# Interface chemistry of a nanobody designed against a DUF7455 protein

The target was a DUF7455 domain-containing protein from an unclassified Caudoviricetes virus; the sequence used may represent one domain of it.

Target sequence: MEPVVAEPEVEATEERPLSNRLNHSDRCDACGAQAFVWATMPNAKEGLRYCSHHFNKYEAKLREYAIDIVDERYKINLKASASSPD

Starting nanobody (VHH, 115 residues): QVQLVESGGGLVQAGGSLRLSCAASGFTFSRNNMYWYRQAPGKEREWVAAILVFPNAEEYADSVKGRFTISRDNAKNTVYLQMNSLKPEDTAVYYCYVRYSGNYWGQGTQVTVSA

This is the structural model for those sequences.
Amino acid sequence: MEPVVAEPEVEATEERPLSNRLNHSDRCDACGAQAFVWATMPNAKEGLRYCSHHFNKYEAKLREYAIDIVDERYKINLKASASSPD
Amino acid sequence: QVQLVESGGGLVQAGGSLRLSCAASGFTFSRNNMYWYRQAPGKEREWVAAILVFPNAEEYADSVKGRFTISRDNAKNTVYLQMNSLKPEDTAVYYCYVRYSGNYWGQGTQVTVSA
């Protein structure tokens, strides 16, 4: 029997599990790079997606106008080598 | 039905200029981001420029910054790409693109830059 400890694989600390709605196919709507932020906008049929660079650049405006922001930039700091070509 | 029709391509000498146009219909043009992509023979399609409705901004690939300018005319439902200081490596089919309840591409316009 494998003595795999049933500890959380990802530290979903406290009561706020990390979002995992974006994948490698989600592209920044400003430049086409991989997106890590999803913004829901009024009157948009589809959400807008941003890479970390363009989300950082536009953050003040996005937080003012978006209905919701799903921020998955924590994924950039992870050792998820399958998601990053070198 | 979404339609995108590019025009303005052609043959030009290195250092020259061209202005591409993309006439759009079938969606609310003024509320949607518009994009230019290009594809050289044997290469994958690459992003060139975007004009964003929100936040009202223009973005460019590093390879074209300072040489290309994207603009739009909402009264004419048209997006433009002004291409200056053209280089042979700019030779490609240029595509207009919109993400509007799906991915829509124009048929493309050929740009050929001779040395």
């Amino acid at each position: 029997m494998e003595p795999v400890v049933a500890e959380p694989e990802v530290e979903a600390t406290e009561e706020r599990p990390l979002s995992n709605r974006l994948n490698h196919s989600d592209r920044c709507d400003a430049c086409g790079a991989q997106a890590f932020v999803w913004a829901t906008m009024p009157n948009a049929k589809e959400g807008l997606r941003y890479c970390s660079h363009h989300f950082n650049k536009y953050e003040a405006k996005l937080r003012e106008y978006a209905i919701d922001i799903v921020d998955e930039r924590y994924k950039i700091n992870l050792k998820a080598s399958a998601s990053s070509p070198d | 039905q979404v339609q995108l029709v590019e025009s303005g391509g052609g043959l030009v000498q290195a250092g020259g200029s061209l202005r591409l146009s993309c006439a759009a219909s079938g969606f609310t043009f003024s509320r949607n981001n518009m994009y230019w992509y290009r594809q050289a023979p044997g290469k994958e399609r690459e992003w060139v420029a975007a004009i964003l409705v929100f936040p009202n901004a223009e973005e460019y690939a590093d390879s074209v910054k300072g040489r290309f300018t994207i603009s739009r005319d909402n009264a004419k439902n048209t997006v433009y790409l002004q291409m200056n200081s053209l280089k042979p490596e700019d030779t490609a089919v240029y595509y207009c693109y919109v993400r509007y309840s799906g991915n829509y591409w124009g048929q493309g316009t050929q740009v050929t830059v001779s040395a």

Residues are numbered sequentially along each chain, not by an antibody scheme. The target's site comprised a loop around D29 and A30, strands carrying W38 and L48 to Y50, the loop between those strands, and a helical surface from H54 to Y65. All structures and binding changes were computed, and none was measured. Each round mutated the best design so far, termed the reference. Below, residues belong to the nanobody unless assigned to the target.

## 1. A50→R

A50, in CDR2, only grazed target A30. Relative to the starting reference, arginine was predicted to be detrimental to binding, and it was dropped. No reliable complex was obtained, perhaps because so long a side chain could not fit beside the target loop.

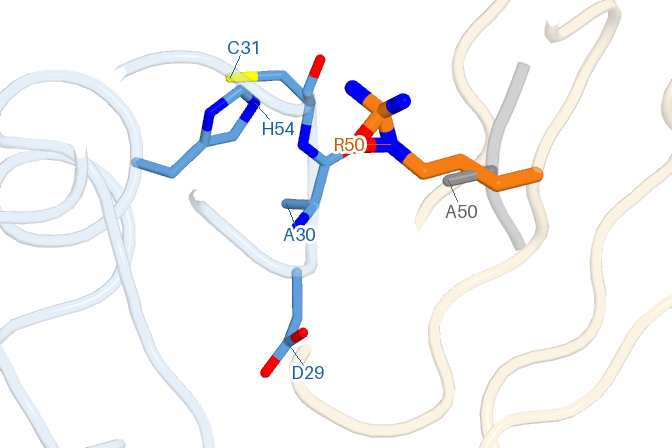
A50→R near target D29, A30, C31 and H54, with the old side chain gray, the new one orange and target residues blue. The close-ups each come from a single predicted structure, whose polar contacts are dashed; the description keeps to bonds found in a majority of the models.

## 2. Y35→I, F54→Y, A57→G and R99→H

In CDR1, Y35 lay against target D29 and hydrogen-bonded to its backbone. In CDR2, F54 contacted target M41, K61, L62 and Y65, and A57 met target Y58. In CDR3, R99 formed salt bridges with target D29 and E46 but sat near the like-charged target R49.

Modelled with the target, the variant appeared a far stronger binder and became the reference. I35 still touched target D29, Y54 lay on target M41, L48 and Y65, and G57 made no stable contact. H99 rested on target W38, G47 and R49, retaining a hydrogen bond to the G47 backbone. N33 gained hydrogen bonds to target D29 and Y50, while E59 and S101 each lost one. Relief of charge repulsion may have helped, but this round could not apportion the credit.

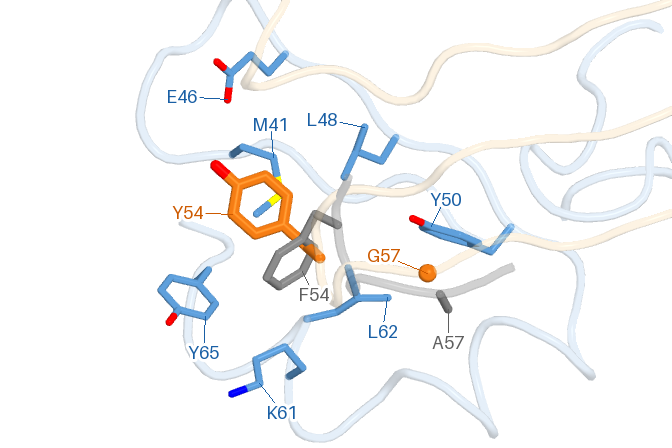
F54→Y and A57→G with target M41, E46, L48, Y50, K61, L62 and Y65.

## 3. N103→H

N103, in CDR3, hydrogen-bonded to target R49. The computed verdict on histidine was unfavorable, and asparagine stayed. H103 only brushed target S25 and R49, and H99 lost its contacts with target G47. The ring probably could not reproduce the amide's bonding geometry.

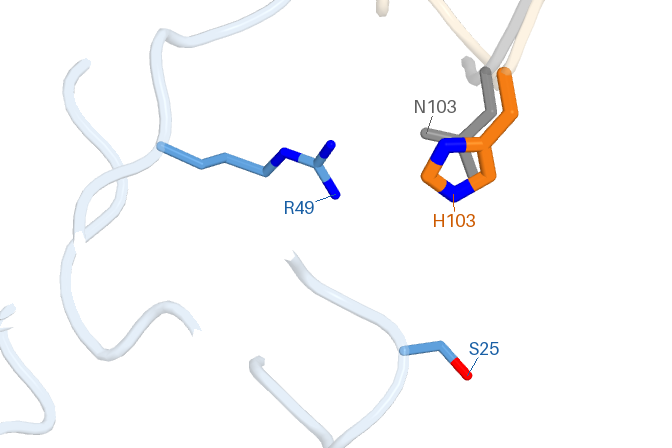
N103→H with target S25 and R49.

## 4. R31→I, A50→T, L52→V and Y54→I

R31, in CDR1, lay against target E46, and A50 skimmed target D29 and A30. L52 contacted target A30 and Y58, and Y54 covered target M41, L48 and Y65. Against the reference, predicted binding was far weaker, and the set was discarded. The variant had no dependable docked structure. Four β-branched residues may have fitted the surface poorly, though none could be blamed individually.

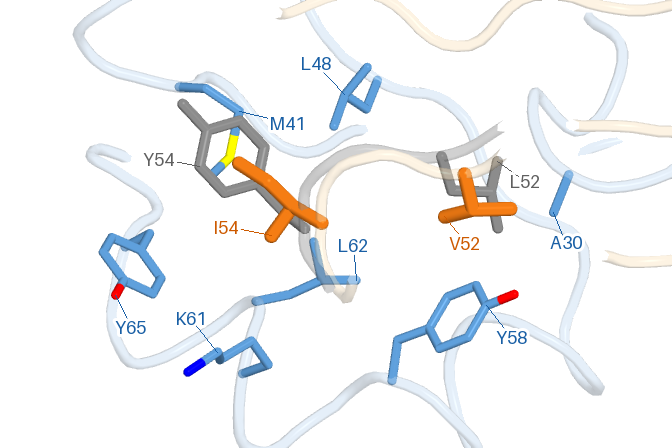
Y54→I and L52→V with target A30, M41, L48, Y58, K61, L62 and Y65.

## 5. S101→G

S101, in CDR3, made only glancing contact with target K45. Glycine was predicted to benefit binding and was carried forward. G101 lightly touched target K45 and E46, while H99 ceased to rest on target G47. These contacts did not explain the gain; glycine may have allowed a more comfortable loop conformation.

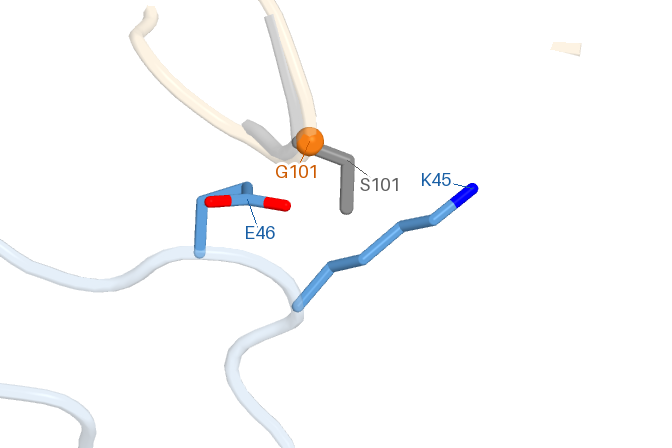
S101→G with target K45 and E46.

## 6. L52→F

L52 sat against target D29, A30 and Y58, between the loop and the helical surface. In the model, the phenylalanine variant appeared a much weaker binder, so leucine remained. No credible binding mode emerged, suggesting that the space could not take a rigid aromatic ring.

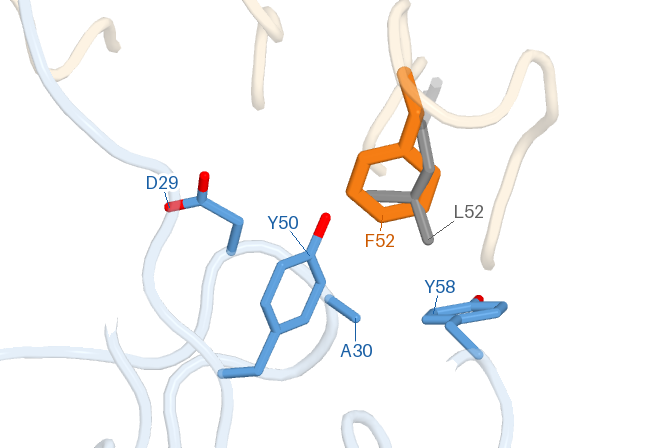
L52→F with target D29, A30, Y50 and Y58.

## 7. Y54→F

Y54 rested on target M41 and Y65. Evaluation of this return to the starting residue predicted a large loss of binding, and tyrosine was kept. F54 additionally reached target K61 and L62 and made a backbone hydrogen bond to target Y50, while R31 gained a salt bridge with target E46. However, N33 lost its bond to target Y50, and P55 its contact with target K61. Removing the hydroxyl apparently let the ring settle differently, and the additional contacts did not compensate.

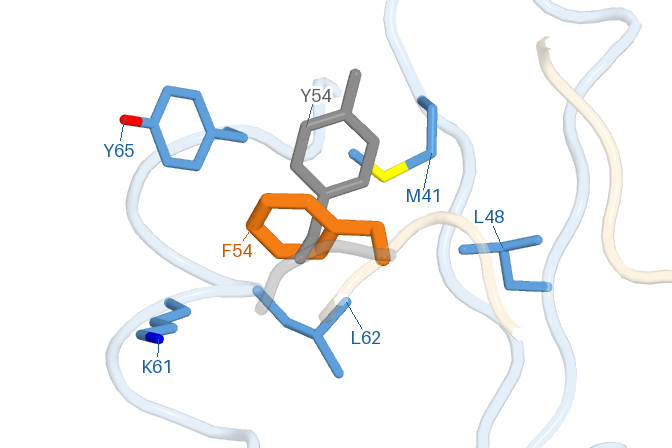
Y54→F with target M41, L48, K61, L62 and Y65.

## 8. Y54→F, P55→M, H99→R and N103→D

Y54 contacted target M41 and Y65, and its neighbor P55 met target Y58 and K61. H99 lay on target W38, E46 and R49, the last of which N103 grazed. Compared with the reference, computed binding was far weaker, and nothing was retained.

F54 touched target M41, L48 and Y65, M55 extended to target L62, and D103 had no lasting contact. R99 formed salt bridges with target D26 and E46, but left target W38 and placed its charge near target R49. Since Y54→F had been costly alone, the other mutations could not be judged.

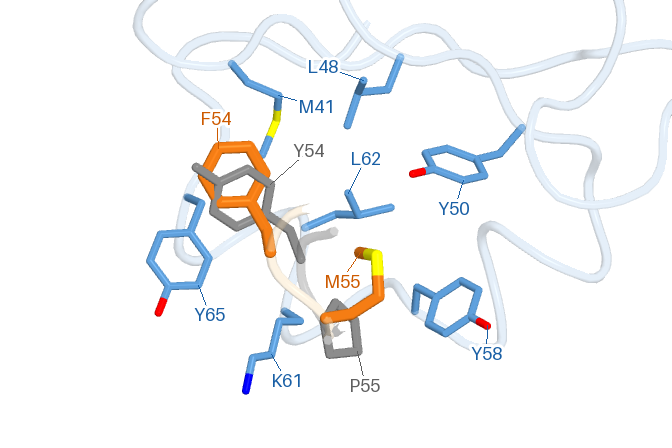
Y54→F and P55→M with target M41, L48, Y50, Y58, K61, L62 and Y65.

## 9. Y97→N

Y97, in CDR3, hydrogen-bonded to target R49. Asparagine was predicted to be strongly detrimental and was rejected. N97 made no persistent contact, probably being too short to reach the arginine. H99 also left target W38, although it gained a hydrogen bond to target D29 and Y100 gained contact with target E46.

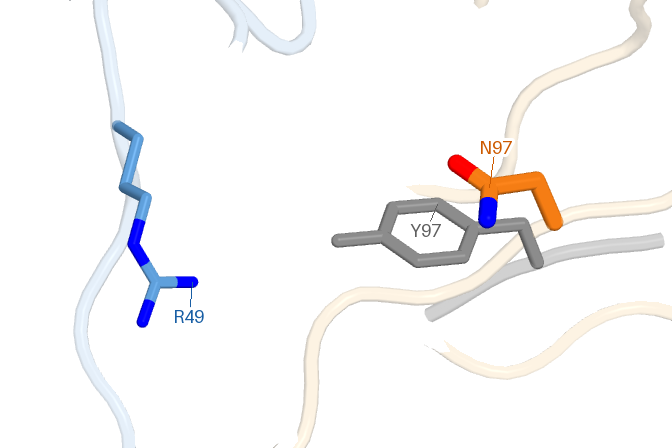
Y97→N with target R49.

## 10. R31→K

In this reference, R31 lay against target N43. The modelled lysine variant appeared to bind more weakly, so arginine was kept. K31 scarcely reached that residue. As the charge was conserved, arginine's broad, flat guanidinium group may have supplied the better contact surface.

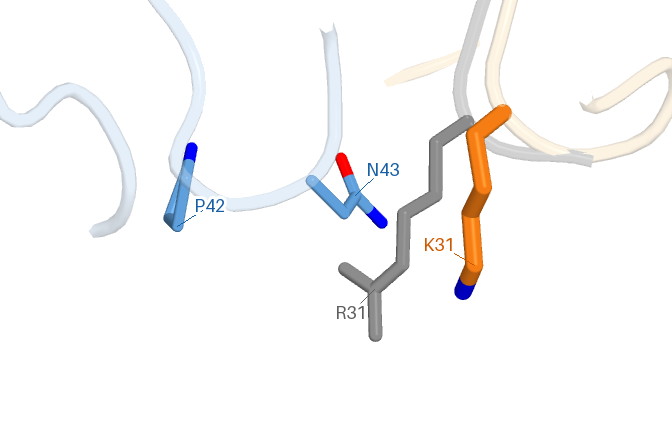
R31→K with target P42 and N43.

## 11. R31→T, N33→M, Y97→E and N103→E

R31 contacted target N43, and N33 hydrogen-bonded to target D29 and Y50. Y97 bonded to target R49, which N103 touched lightly. The computed verdict was strongly negative, and the reference stood. No trustworthy complex was found. Removing several hydrogen-bonding partners together was a plausible cause, and the two glutamates did not rescue the design despite the positive charge of target R49.

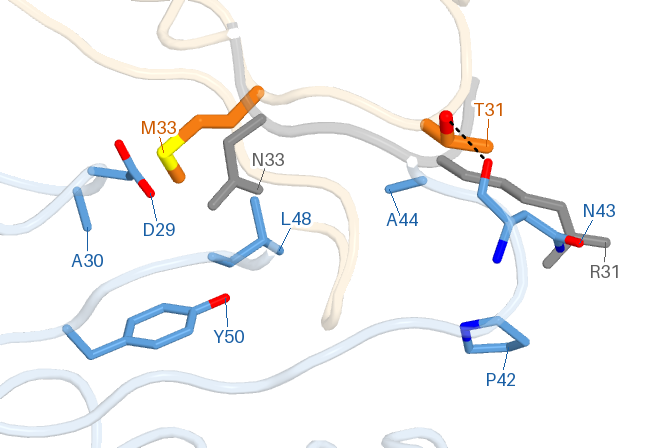
N33→M and R31→T with target D29, A30, P42, N43, A44, L48 and Y50.

## 12. L52→M

L52 bridged target D29, A30 and Y58. Methionine gave far weaker predicted binding than the reference and was not adopted. M52 kept target A30 and Y58 but exchanged target D29 for Y50, and Y100 picked up target E46. Taken with the phenylalanine result, this suggested that leucine's shape mattered beyond its hydrophobicity.

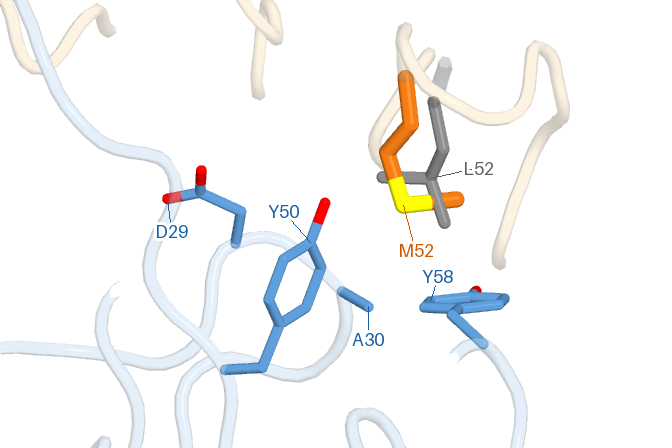
L52→M with target D29, A30, Y50 and Y58.

## 13. E59→R

E59, in CDR2, touched target A30, formed a salt bridge with target K57 and hydrogen-bonded to target Y58. Reversing its charge was predicted to harm binding severely, and glutamate remained. R59 still met target A30 and hydrogen-bonded to target H54, but lay close to the positive target K57. Replacing attraction with repulsion was the likely cause.

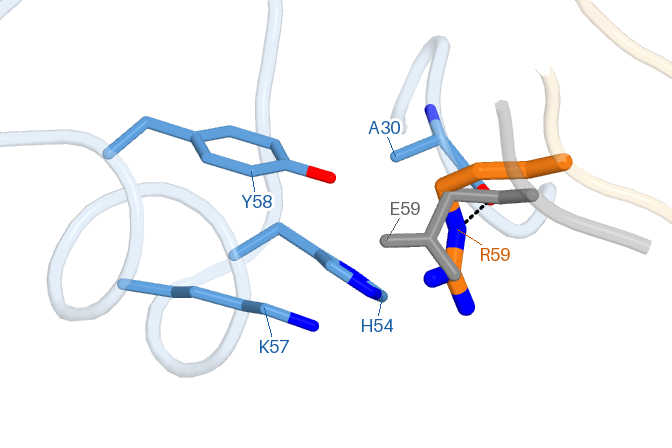
E59→R with target A30, H54, K57 and Y58.

## 14. P55→V

P55 rested on target Y58 and K61. The valine variant appeared a stronger binder in the model and became the reference. V55 preserved both contacts and added target L62, while V53 came to rest on target L48. Valine probably filled the hydrophobic patch more fully, and removing proline's constraint may have let CDR2 adjust. Methionine had reached the same residues in round 8, but was never tested alone.

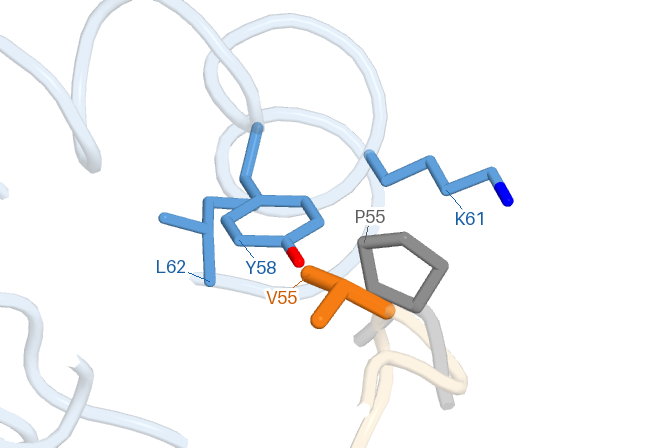
P55→V with target Y58, K61 and L62.

## 15. N33→I, I35→K, Y100→L and G101→S

N33 bonded to target D29 and Y50, and I35 lay against target D29. Y100 contacted target K45, and G101 skimmed target E46. The calculation judged the combination highly detrimental, and it was abandoned.

I33 touched target D29 and L48 without hydrogen bonds, and K35 bonded to the backbone of target C28 and C31. L100 and S101 only grazed target E46. Despite new hydrogen bonds from E59 and H99, framework W47 lost its bond to the target D29 backbone, and L52 lost contact with that residue. Disruption around this aspartate may have contributed, although the set also undid the favorable S101→G.

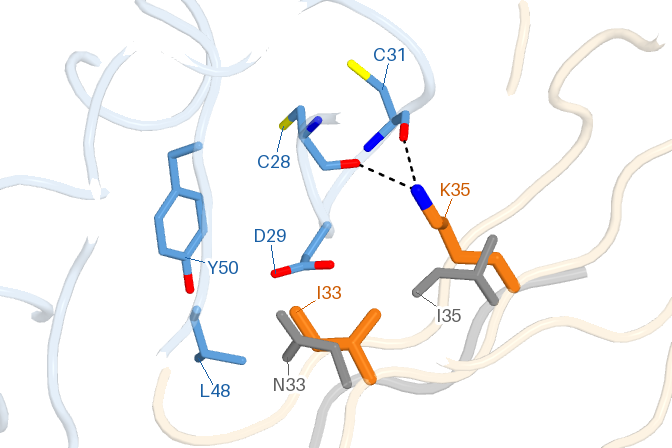
N33→I and I35→K with target C28, D29, C31, L48 and Y50.

## 16. N33→K

N33 linked target D29 and Y50 through hydrogen bonds. With lysine, predicted binding fell far below that of the reference, so asparagine was retained. K33 formed a salt bridge with target D29, touched target L48 and bonded to the target G47 backbone. It also lost target Y50 and approached the positive target R49, while L52, V53 and E59 each lost a contact. A compact, neutral amide seemed to suit this site better than a long cation.

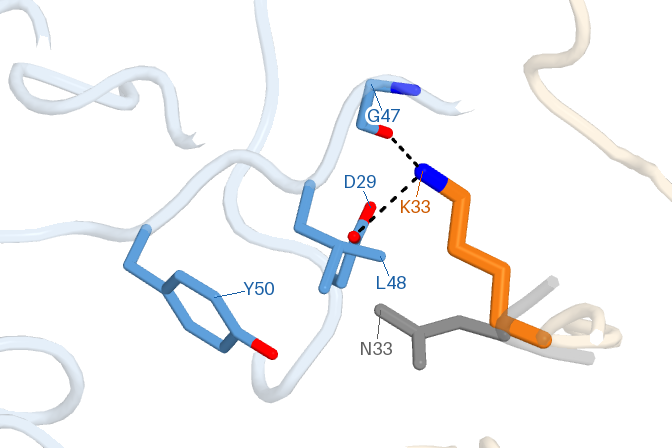
N33→K with target D29, G47, L48 and Y50.

## 17. Y54→K

Y54 covered target M41, L48 and Y65. Lysine was predicted to be roughly neutral for binding, and the reference was unchanged. K54 kept only target Y65, and N33 lost its bond to target Y50. Meanwhile, R31 gained a salt bridge with target E46, and G101 a backbone hydrogen bond with target K45.

These gains may have offset the losses. The N33 bond had also vanished with Y54→F, so its loss alone could not explain round 7. A polar tip, shared by tyrosine and lysine, may have mattered more here than aromaticity.

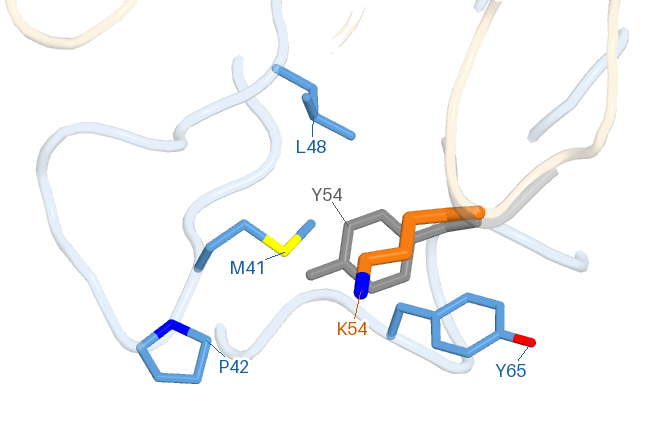
Y54→K with target M41, P42, L48 and Y65.

## 18. R31→N, I35→L, Y54→F and G57→P

R31 contacted target N43, I35 met target D29, Y54 lay on target M41, L48 and Y65, and G57 brushed target Y58. The modelled variant appeared a far weaker binder and was set aside.

N31 had no stable contact, L35 and F54 kept their predecessors' partners, and P57 rested on target Y58. A50 gained target A30, but W47 lost its backbone bond to target D29, and V53 and E59 each lost a contact. The outcome agreed with earlier penalties at positions 31 and 54 without isolating either.

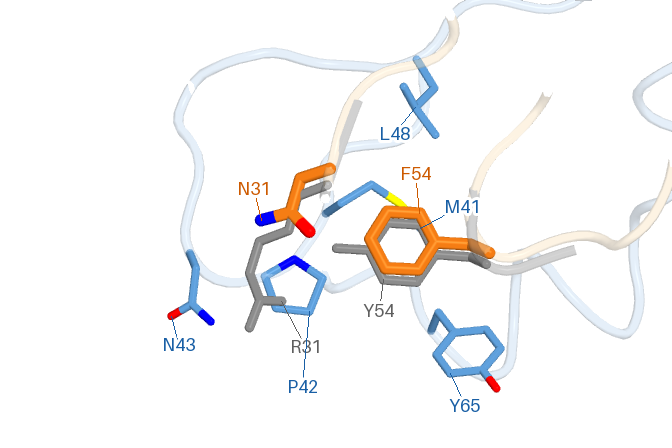
Y54→F and R31→N with target M41, P42, N43, L48 and Y65.

## The final design and the target's preferences

The best design, from round 14, carried Y35→I, F54→Y, P55→V, A57→G, R99→H and S101→G. Its interface was modelled confidently, and its predicted binding was far stronger than that of the starting nanobody.

Final sequence: QVQLVESGGGLVQAGGSLRLSCAASGFTFSRNNMIWYRQAPGKEREWVAAILVYVNGEEYADSVKGRFTISRDNAKNTVYLQMNSLKPEDTAVYYCYVHYGGNYWGQGTQVTVSA

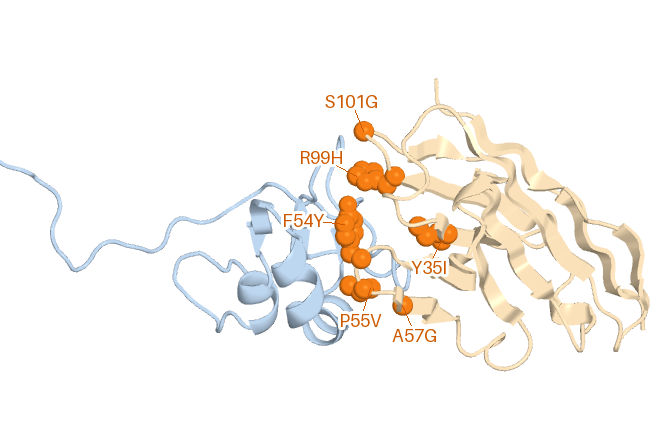
The final complex, with the target pale blue, the nanobody pale orange and side chains differing from the start as orange spheres.

Around target D29 and A30, the predictions favored a close fit: a small amide at position 33, bonding to target D29 and Y50, and leucine at 52, with I35 and framework W47 completing the contact. Along the helical surface, they favored valine at 55 and glutamate at 59, opposite target K57. At 54, they favored a long side chain with a polar end, with tyrosine and lysine performing similarly.

Near target R49, the preferred residues were tyrosine at 97 and asparagine at 103. H99 lay on target W38 and R49, although its contribution, like those of I35 and G57, was never isolated. Arginine at 31 and glycine at 101 suited the target loop from N43 to E46.

The predictions argued against arginine at 50, phenylalanine or methionine at 52, phenylalanine at 54, a shortened side chain at 97, and positive charge at 33 or 59. A new salt bridge or hydrogen bond was not enough when the surrounding shape or charge fitted poorly.